The target was a Lacal_2735 family protein, with this sequence: MTNRQFFDRVVQLRRFQKEYFATRSRESLQQAKALEKEIDDEIARVQKILASREQQQPPNLFNQ

The starting antibody Fv, numbered sequentially along its heavy (H:) and light (L:) chains, was: VH: EVQLVQSGAEVKKPGSSVKVSCKASGGSLRNYAYSWVRQAPGQGLEWMGVIVLAFDYLNYAQKFQGRVTITADESTSTAYMELSSLRSEDTAVYYCARVDIDLNAPDNIAYWGQGTLVTVSS VL: NFMLTQPHSVSESPGKTVTISCTRSSGSIGLQVVQWYQQRPGSAPTTVIYDDDERPSGVPDRFSGSIDSSSNSASLTISGLKTEDEADYYCQSADYDLSTGVFGGGTKLTVL

Here is the predicted structure of the unmutated complex.
Amino acid sequence: MTNRQFFDRVVQLRRFQKEYFATRSRESLQQAKALEKEIDDEIARVQKILASREQQQPPNLFNQ
Amino acid sequence: EVQLVQSGAEVKKPGSSVKVSCKASGGSLRNYAYSWVRQAPGQGLEWMGVIVLAFDYLNYAQKFQGRVTITADESTSTAYMELSSLRSEDTAVYYCARVDIDLNAPDNIAYWGQGTLVTVSS
Amino acid sequence: NFMLTQPHSVSESPGKTVTISCTRSSGSIGLQVVQWYQQRPGSAPTTVIYDDDERPSGVPDRFSGSIDSSSNSASLTISGLKTEDEADYYCQSADYDLSTGVFGGGTKLTVL
């Protein structure tokens, strides 16, 4: 997902969380849980990419 | 394991106020919704209000509007409930309870403090 | 602005099944989530069912929750009753318009 798409999802998550804790509506619970999962999946994807890039980095001067 | 520790029992006179504290062991208040619930002797549970710092949200049951004030102190990780103009019918055990705002957290349920007995008598 | 009505008491023998009802007086039971709490004498409540029908870790699978839209009610069912299940049980829902929690009146379960 793009950086703009990720930001928009976080904004939507906060909206549905606020609605759930105000009203306890089942719909807002379902929407918030779905957004939490989508955001967590994207974070995990990016973390795997960053870990792969660190494995490919040469040692710095202090590791030699 | 989450531990919510409430302040000790209090004996109050009619017309006075009481302020009950609820402290979490570790963690930030901003991650949770804090609710206050009371139970008069031999009676059921009665919802009083909720504070959610992360959402800048505060609401009270209509019955307590004007007498209850719910606050939080982030520096001490402590939530507070103050009830003013006390009457004998306010004699109850007062509970705090909290729920993680992460709705997919495992066992995303309310965790309750041990309760604080407030007795209002002359 | 609504009530959740529970039977005042229920009793049943060990090994049997009970169902505790929680009937909503106005508005649909299906629009706000229902929680169920167990409270033993002298103790704070603990959750036995959340989000209508989910069990927390450590709650036996003989506890189950359900929603019945036709009777506008929620139910807590406890099968294989044990003496340790003797407690007060409360349902909770919310008032959407007032943004407030609402508890049922509570049910005393006796296991004979």

Every structure and binding effect here was computed rather than measured.

In round 1, once H:Ala54Phe and H:Ile101Tyr were made, the binder was predicted to grip the target far more loosely than its parent, the best design so far. H:Ala54 had only grazed target Arg14, while H:Ile101 had rested on target Phe21 and hydrogen-bonded through its backbone to target Gln17. The variant could not be placed reliably. Either new ring may have been too bulky, and both edits were dropped.

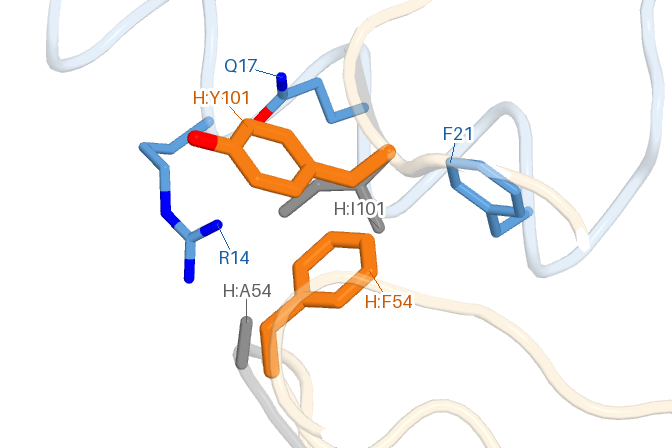
H:Ile101Tyr and H:Ala54Phe are shown with target Arg14, Gln17 and Phe21, with old side chains gray, new ones orange and target residues blue. These views use one predicted model apiece and draw its polar contacts as dashes; the text goes by what most predictions agree on, which may be fewer bonds.

Round 2 tried L:Gln32Leu, which was expected to weaken binding severely. The glutamine had lain against target Arg24, its backbone hydrogen-bonded to target Arg26. Leucine gave no trustworthy pose, perhaps because a greasy side chain suited these charged neighbors less than a polar amide did. The parent stayed.

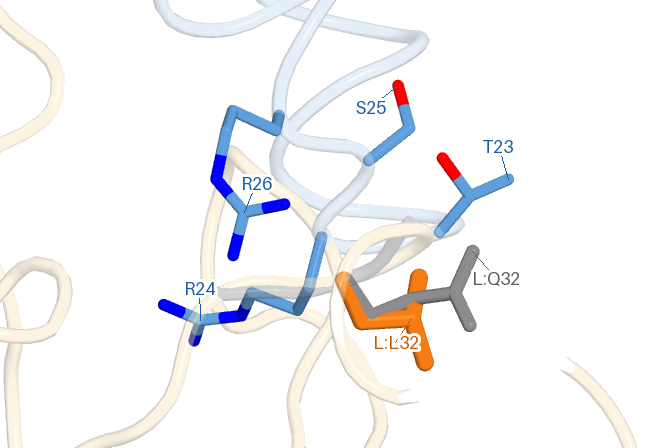
L:Gln32Leu is overlaid on the parent's pose beside target Thr23, Arg24, Ser25 and Arg26.

With the binder carrying H:Tyr57Leu and L:Val33Ile in round 3, its predicted affinity held about steady. H:Leu57 kept the tyrosine's contact with target Ala22 and added target Phe21. L:Ile33 preserved the valine's packing on target Tyr20 and Arg26 and its backbone bond to target Arg24, and also reached target Leu29. The backbone of H:Phe55 gained a hydrogen bond to target Lys18. These extra contacts brought no clear benefit, and neither edit was kept.

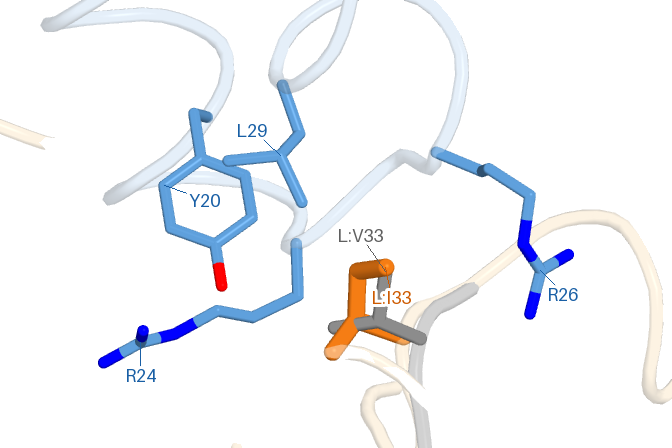
L:Val33Ile is shown with target Tyr20, Arg24, Arg26 and Leu29.

The L:Gln32Phe variant of round 4 was predicted to be less able to bind. The glutamine's contacts with target Arg24 and Arg26 gave way to an uncertain pose. The loss was smaller than with leucine, possibly because an aromatic ring can stack against arginine, but the parent kept its glutamine.

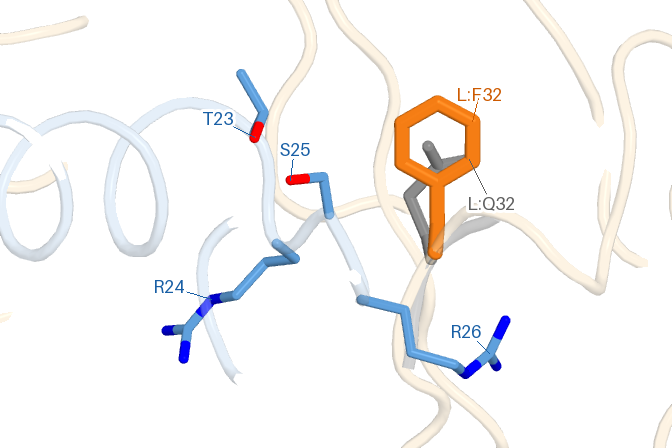
L:Gln32Phe is shown with target Thr23, Arg24, Ser25 and Arg26.

As for H:Leu103Tyr and L:Gly30Tyr in round 5, modelled binding suffered badly. H:Leu103 had nestled among target Tyr20, Phe21 and Leu29, its backbone bonded to target Glu36, and the L:Gly30 backbone had bonded to target Arg26. No dependable pose emerged. Tyrosine might have overfilled the leucine's hydrophobic patch or disturbed a loop shape that needed glycine. Both edits were discarded.

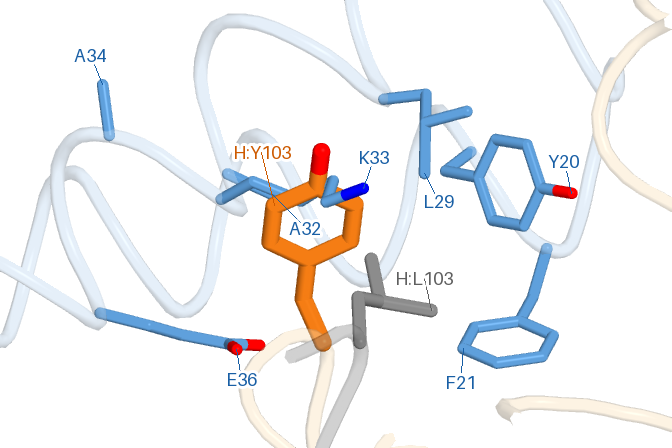
H:Leu103Tyr is overlaid on the parent's pose among target Tyr20, Phe21, Leu29, Lys33 and Glu36.

Once L:Ser99Arg was made in round 6, the binder was predicted to grip more tightly than the parent. This CDR-L3 serine had touched target Ala22 and hydrogen-bonded to its backbone. The longer arginine lay along target Ala22 and Thr23 and formed a salt bridge with target Glu19, which also gained a hydrogen bond from L:Tyr96. Engaging that acid apparently outweighed the loss of a salt bridge between L:Asp51 and target Lys33. This variant became the parent.

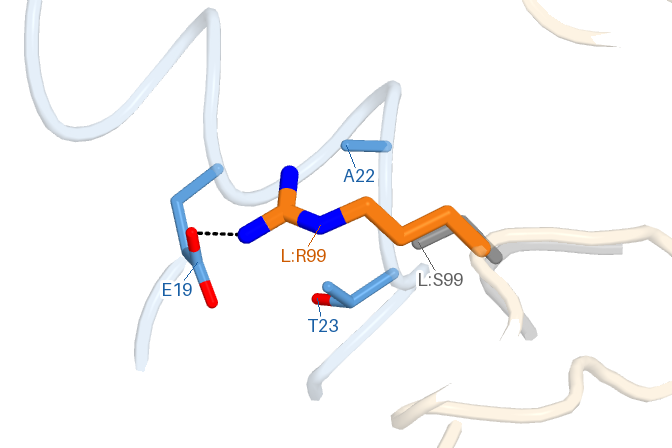
L:Ser99Arg is shown with target Glu19, Ala22 and Thr23.

Round 7 paired H:Ala33Glu with H:Ile101Leu, which together were expected to improve binding. H:Glu33 kept the alanine's contact with target Phe21 and added a salt bridge to target Arg24, against which L:Val33 now packed too. H:Leu101 rested on target Phe21 as isoleucine had, and restored the backbone bond to target Gln17, which the parent lacked. The charge pairing plausibly helped, though this round could not divide the credit. Both edits were carried forward.

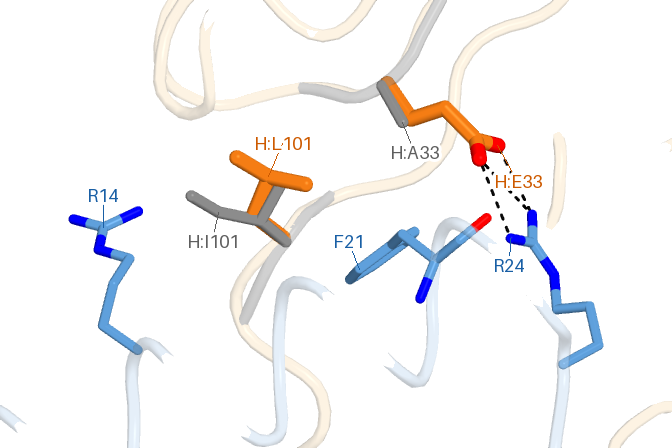
H:Ile101Leu and H:Ala33Glu are shown with target Arg14, Phe21 and Arg24.

When the binder carried H:Asp102Arg and L:Leu31Pro in round 8, its computed affinity rose. H:Asp102 had held a negative charge close to target Glu36, whereas arginine merely brushed target Glu36 and Asp40. L:Pro31 kept the leucine's backbone-to-backbone hydrogen bond with target Arg26. Relief of repulsion, a stiffer CDR-L1 loop, or both could have accounted for the gain. The pair joined the parent.

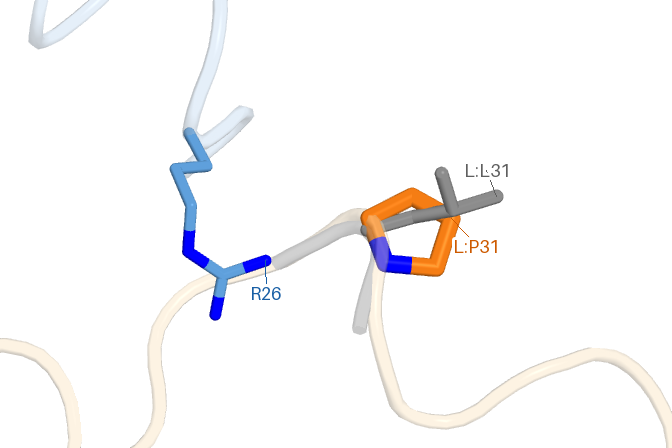
L:Leu31Pro is shown with target Arg26.

In round 9, H:Glu33Phe was predicted to leave the binder far less able to bind. Phenylalanine pressed against target Phe21 and Arg24 but could not replace the glutamate's salt bridge, and L:Val33 lost its packing on target Arg24. This lone edit suggested that charge mattered more here than hydrophobic surface, and the glutamate was retained.

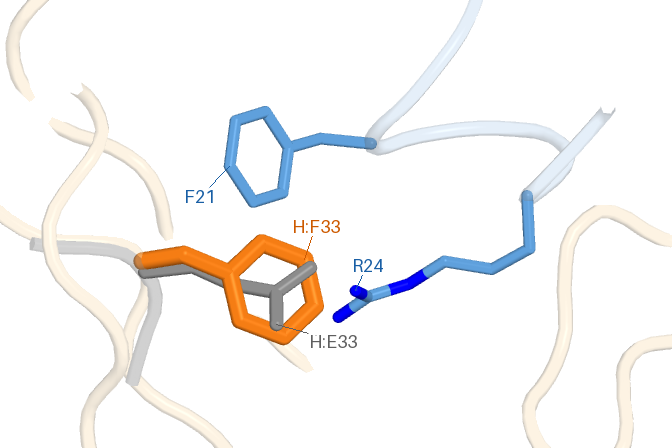
H:Glu33Phe is shown with target Phe21 and Arg24.

With H:Glu33Leu and L:Gln32Ala in round 10, predicted binding suffered heavily. Both original residues had engaged target Arg24, the glutamate by charge and the glutamine by packing. The variant had no credible pose. Stripping polar partners from that arginine was a likely cause, although the edits' shares were unknown. The parent stood.

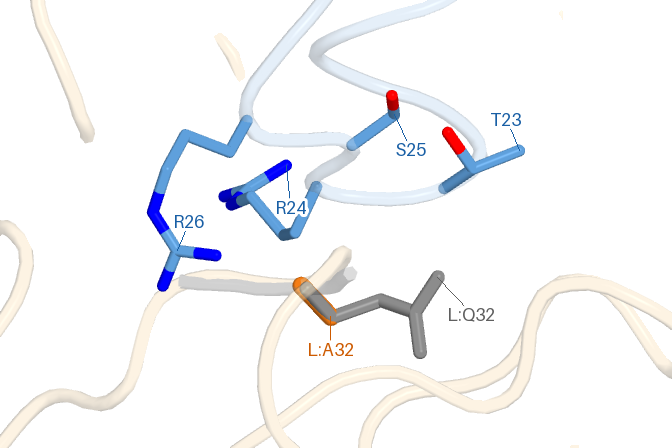
L:Gln32Ala is overlaid on the parent's pose beside target Thr23, Arg24, Ser25 and Arg26.

After H:Asn104Pro and L:Gln32Asn were made in round 11, the modelled grip was far looser than the parent's. H:Asn104 had leaned on target Lys33, bonded to its backbone, and held target Glu36 through both side chain and backbone. The new pose was unreliable. Proline, lacking a backbone NH and a polar side chain, could have broken that network, while L:Asn32 may have been too short to lie against target Arg24. Neither edit was adopted.

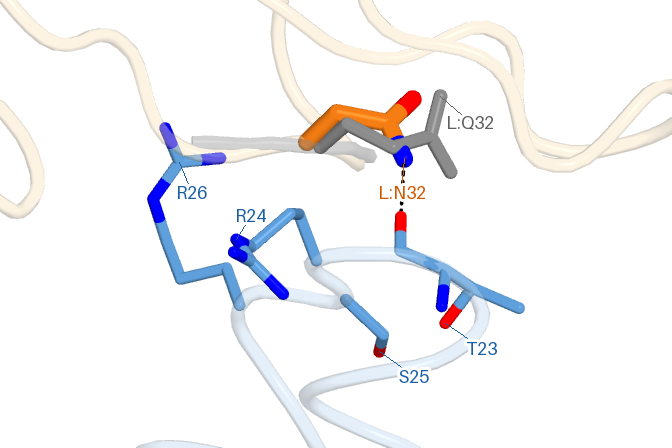
L:Gln32Asn is shown with target Thr23, Arg24, Ser25 and Arg26.

Round 12 combined H:Leu103Asp and L:Val33Ile, which were expected to weaken binding greatly. Aspartate gave up the leucine's packing on target Tyr20, Phe21 and Leu29 and only skimmed target Glu36, while L:Ile33 again reached target Leu29. H:Glu33 and H:Val99 came off target Phe21, and H:Leu101 lost its bond to target Gln17. New contacts from H:Val52, H:Asp107 and H:Asn108, to target Phe21, Lys33 and Tyr20 respectively, did not compensate. A charge in a hydrophobic patch offered a plausible explanation, but neither edit was tested alone. Both were set aside.

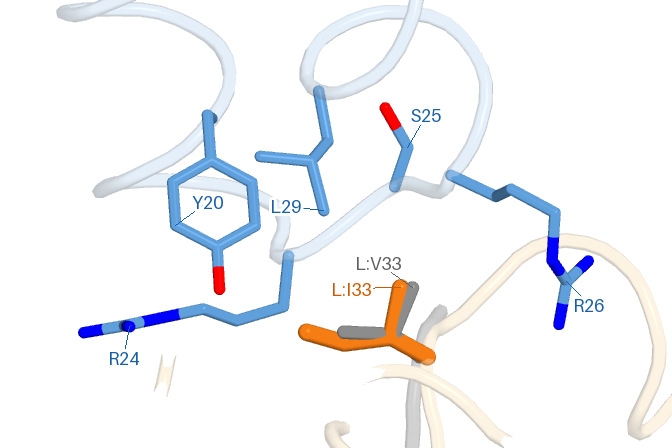
L:Val33Ile is shown with target Tyr20, Arg24, Ser25, Arg26 and Leu29.

With H:Arg102Tyr and L:Pro31Ile in place for round 13, predicted affinity stayed about level. Tyrosine settled against target Glu36 and Asp40, which arginine had scarcely reached, and hydrogen-bonded to the latter. L:Ile31 kept the backbone bond to target Arg26, while L:Arg99 lost contact with target Thr23. Neither the positive charge nor the proline seemed indispensable, but the parent remained unchanged.

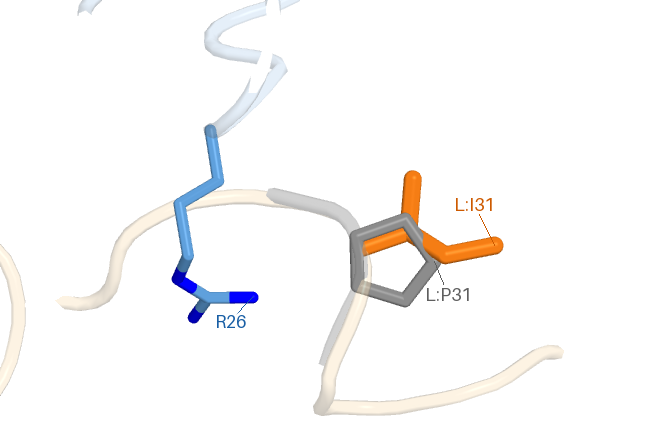
L:Pro31Ile is shown with target Arg26.

The L:Tyr96Phe variant of round 14 was modelled as about equally able to bind. Its ring still sat on target Thr23, but without the hydroxyl it lost the hydrogen bond to target Glu19. That bond appeared to add little, perhaps because L:Arg99 already paired with the acid. The parent kept tyrosine.

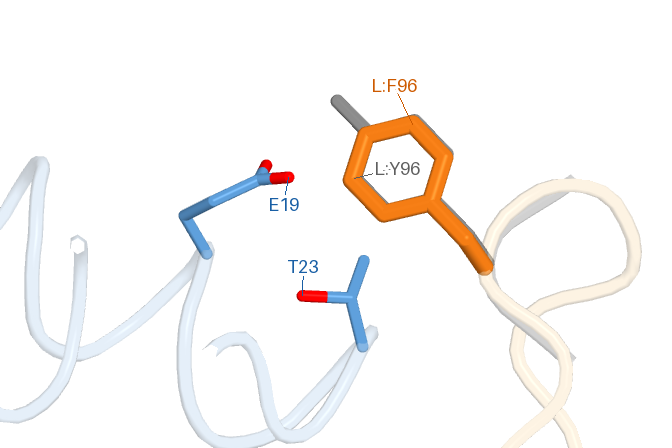
L:Tyr96Phe is shown with target Glu19 and Thr23.

In the case of H:Arg102Gly, in round 15, computed binding suffered. Arginine had lightly touched target Glu36 and Asp40, and glycine grazed only the former, a difference too small to explain the result. Glycine may have made CDR-H3 floppier than either arginine or tyrosine did. The edit was dropped.

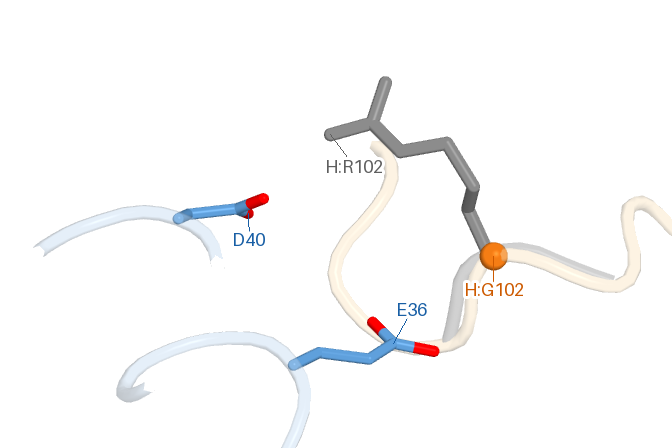
H:Arg102Gly is shown with target Glu36 and Asp40.

Once H:Leu103Ile and L:Arg99Leu were made in round 16, the binder was predicted to hold the target far more loosely. H:Ile103 left the leucine's hydrophobic patch and made only glancing contact with target Leu13, Arg14 and Gln17. L:Leu99 lost the salt bridge to target Glu19 and hardly met target Ala22 and Thr23. Branching nearer the backbone, the missing charge, or both may have shifted the pose. The parent was retained.

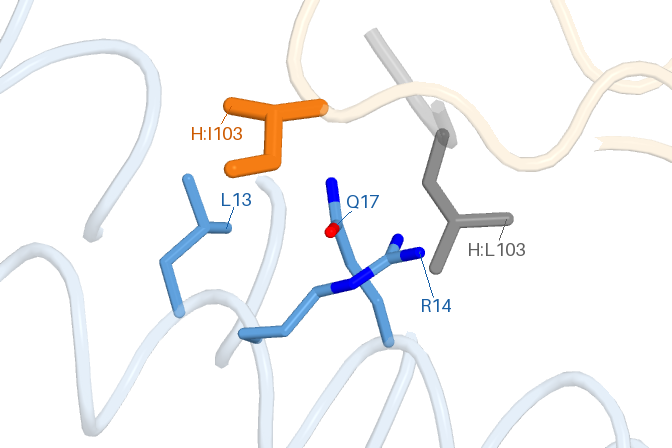
H:Leu103Ile is shown with target Leu13, Arg14 and Gln17, with the parent overlaid on the variant's pose.

The best design overall came from round 8 and carried H:Ala33Glu, H:Ile101Leu, H:Asp102Arg, L:Leu31Pro and L:Ser99Arg. It had a confidently modelled interface and was predicted to bind far better than the start.

Its sequence was: VH: EVQLVQSGAEVKKPGSSVKVSCKASGGSLRNYEYSWVRQAPGQGLEWMGVIVLAFDYLNYAQKFQGRVTITADESTSTAYMELSSLRSEDTAVYYCARVDLRLNAPDNIAYWGQGTLVTVSS VL: NFMLTQPHSVSESPGKTVTISCTRSSGSIGPQVVQWYQQRPGSAPTTVIYDDDERPSGVPDRFSGSIDSSSNSASLTISGLKTEDEADYYCQSADYDLRTGVFGGGTKLTVL

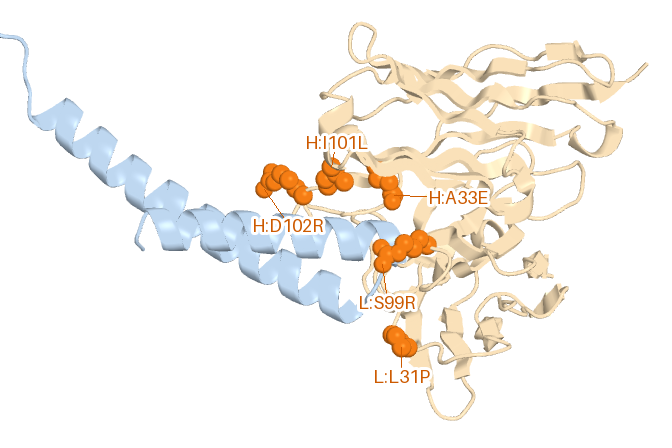
The whole final complex is shown with the target pale blue, the binder pale orange and side chains that differ from the start as orange spheres.

Taken together, the predictions favored a hydrophobic center bordered by matched charges. H:Phe55, H:Val99, H:Leu101 and H:Leu103 gathered around target Phe21, with H:Leu103 also covering target Tyr20 and Leu29. Beside them, the preferred side chains were an acid, H:Glu33, facing target Arg24 and a long base, L:Arg99, facing target Glu19. The favored design also kept L:Gln32 against target Arg24, L:Asp52 paired with target Arg26, H:Asn104 bonded to target Lys33 and Glu36, and the CDR-L1 backbone bonded to target Arg24 and Arg26.

The predictions tolerated L:Phe96, H:Leu57 together with L:Ile33, and H:Tyr102 together with L:Ile31. They disfavored hydrophobic replacements for H:Glu33 or L:Gln32, glycine in place of H:Arg102, and every pair of edits that replaced H:Leu103 or H:Asn104. The pairs that put large rings at H:Ala54 or L:Gly30 also fared poorly, and an acid beside target Glu36 was probably best avoided. Predicted binding depended more on suiting each side chain to its target neighbors than on simply adding contacts.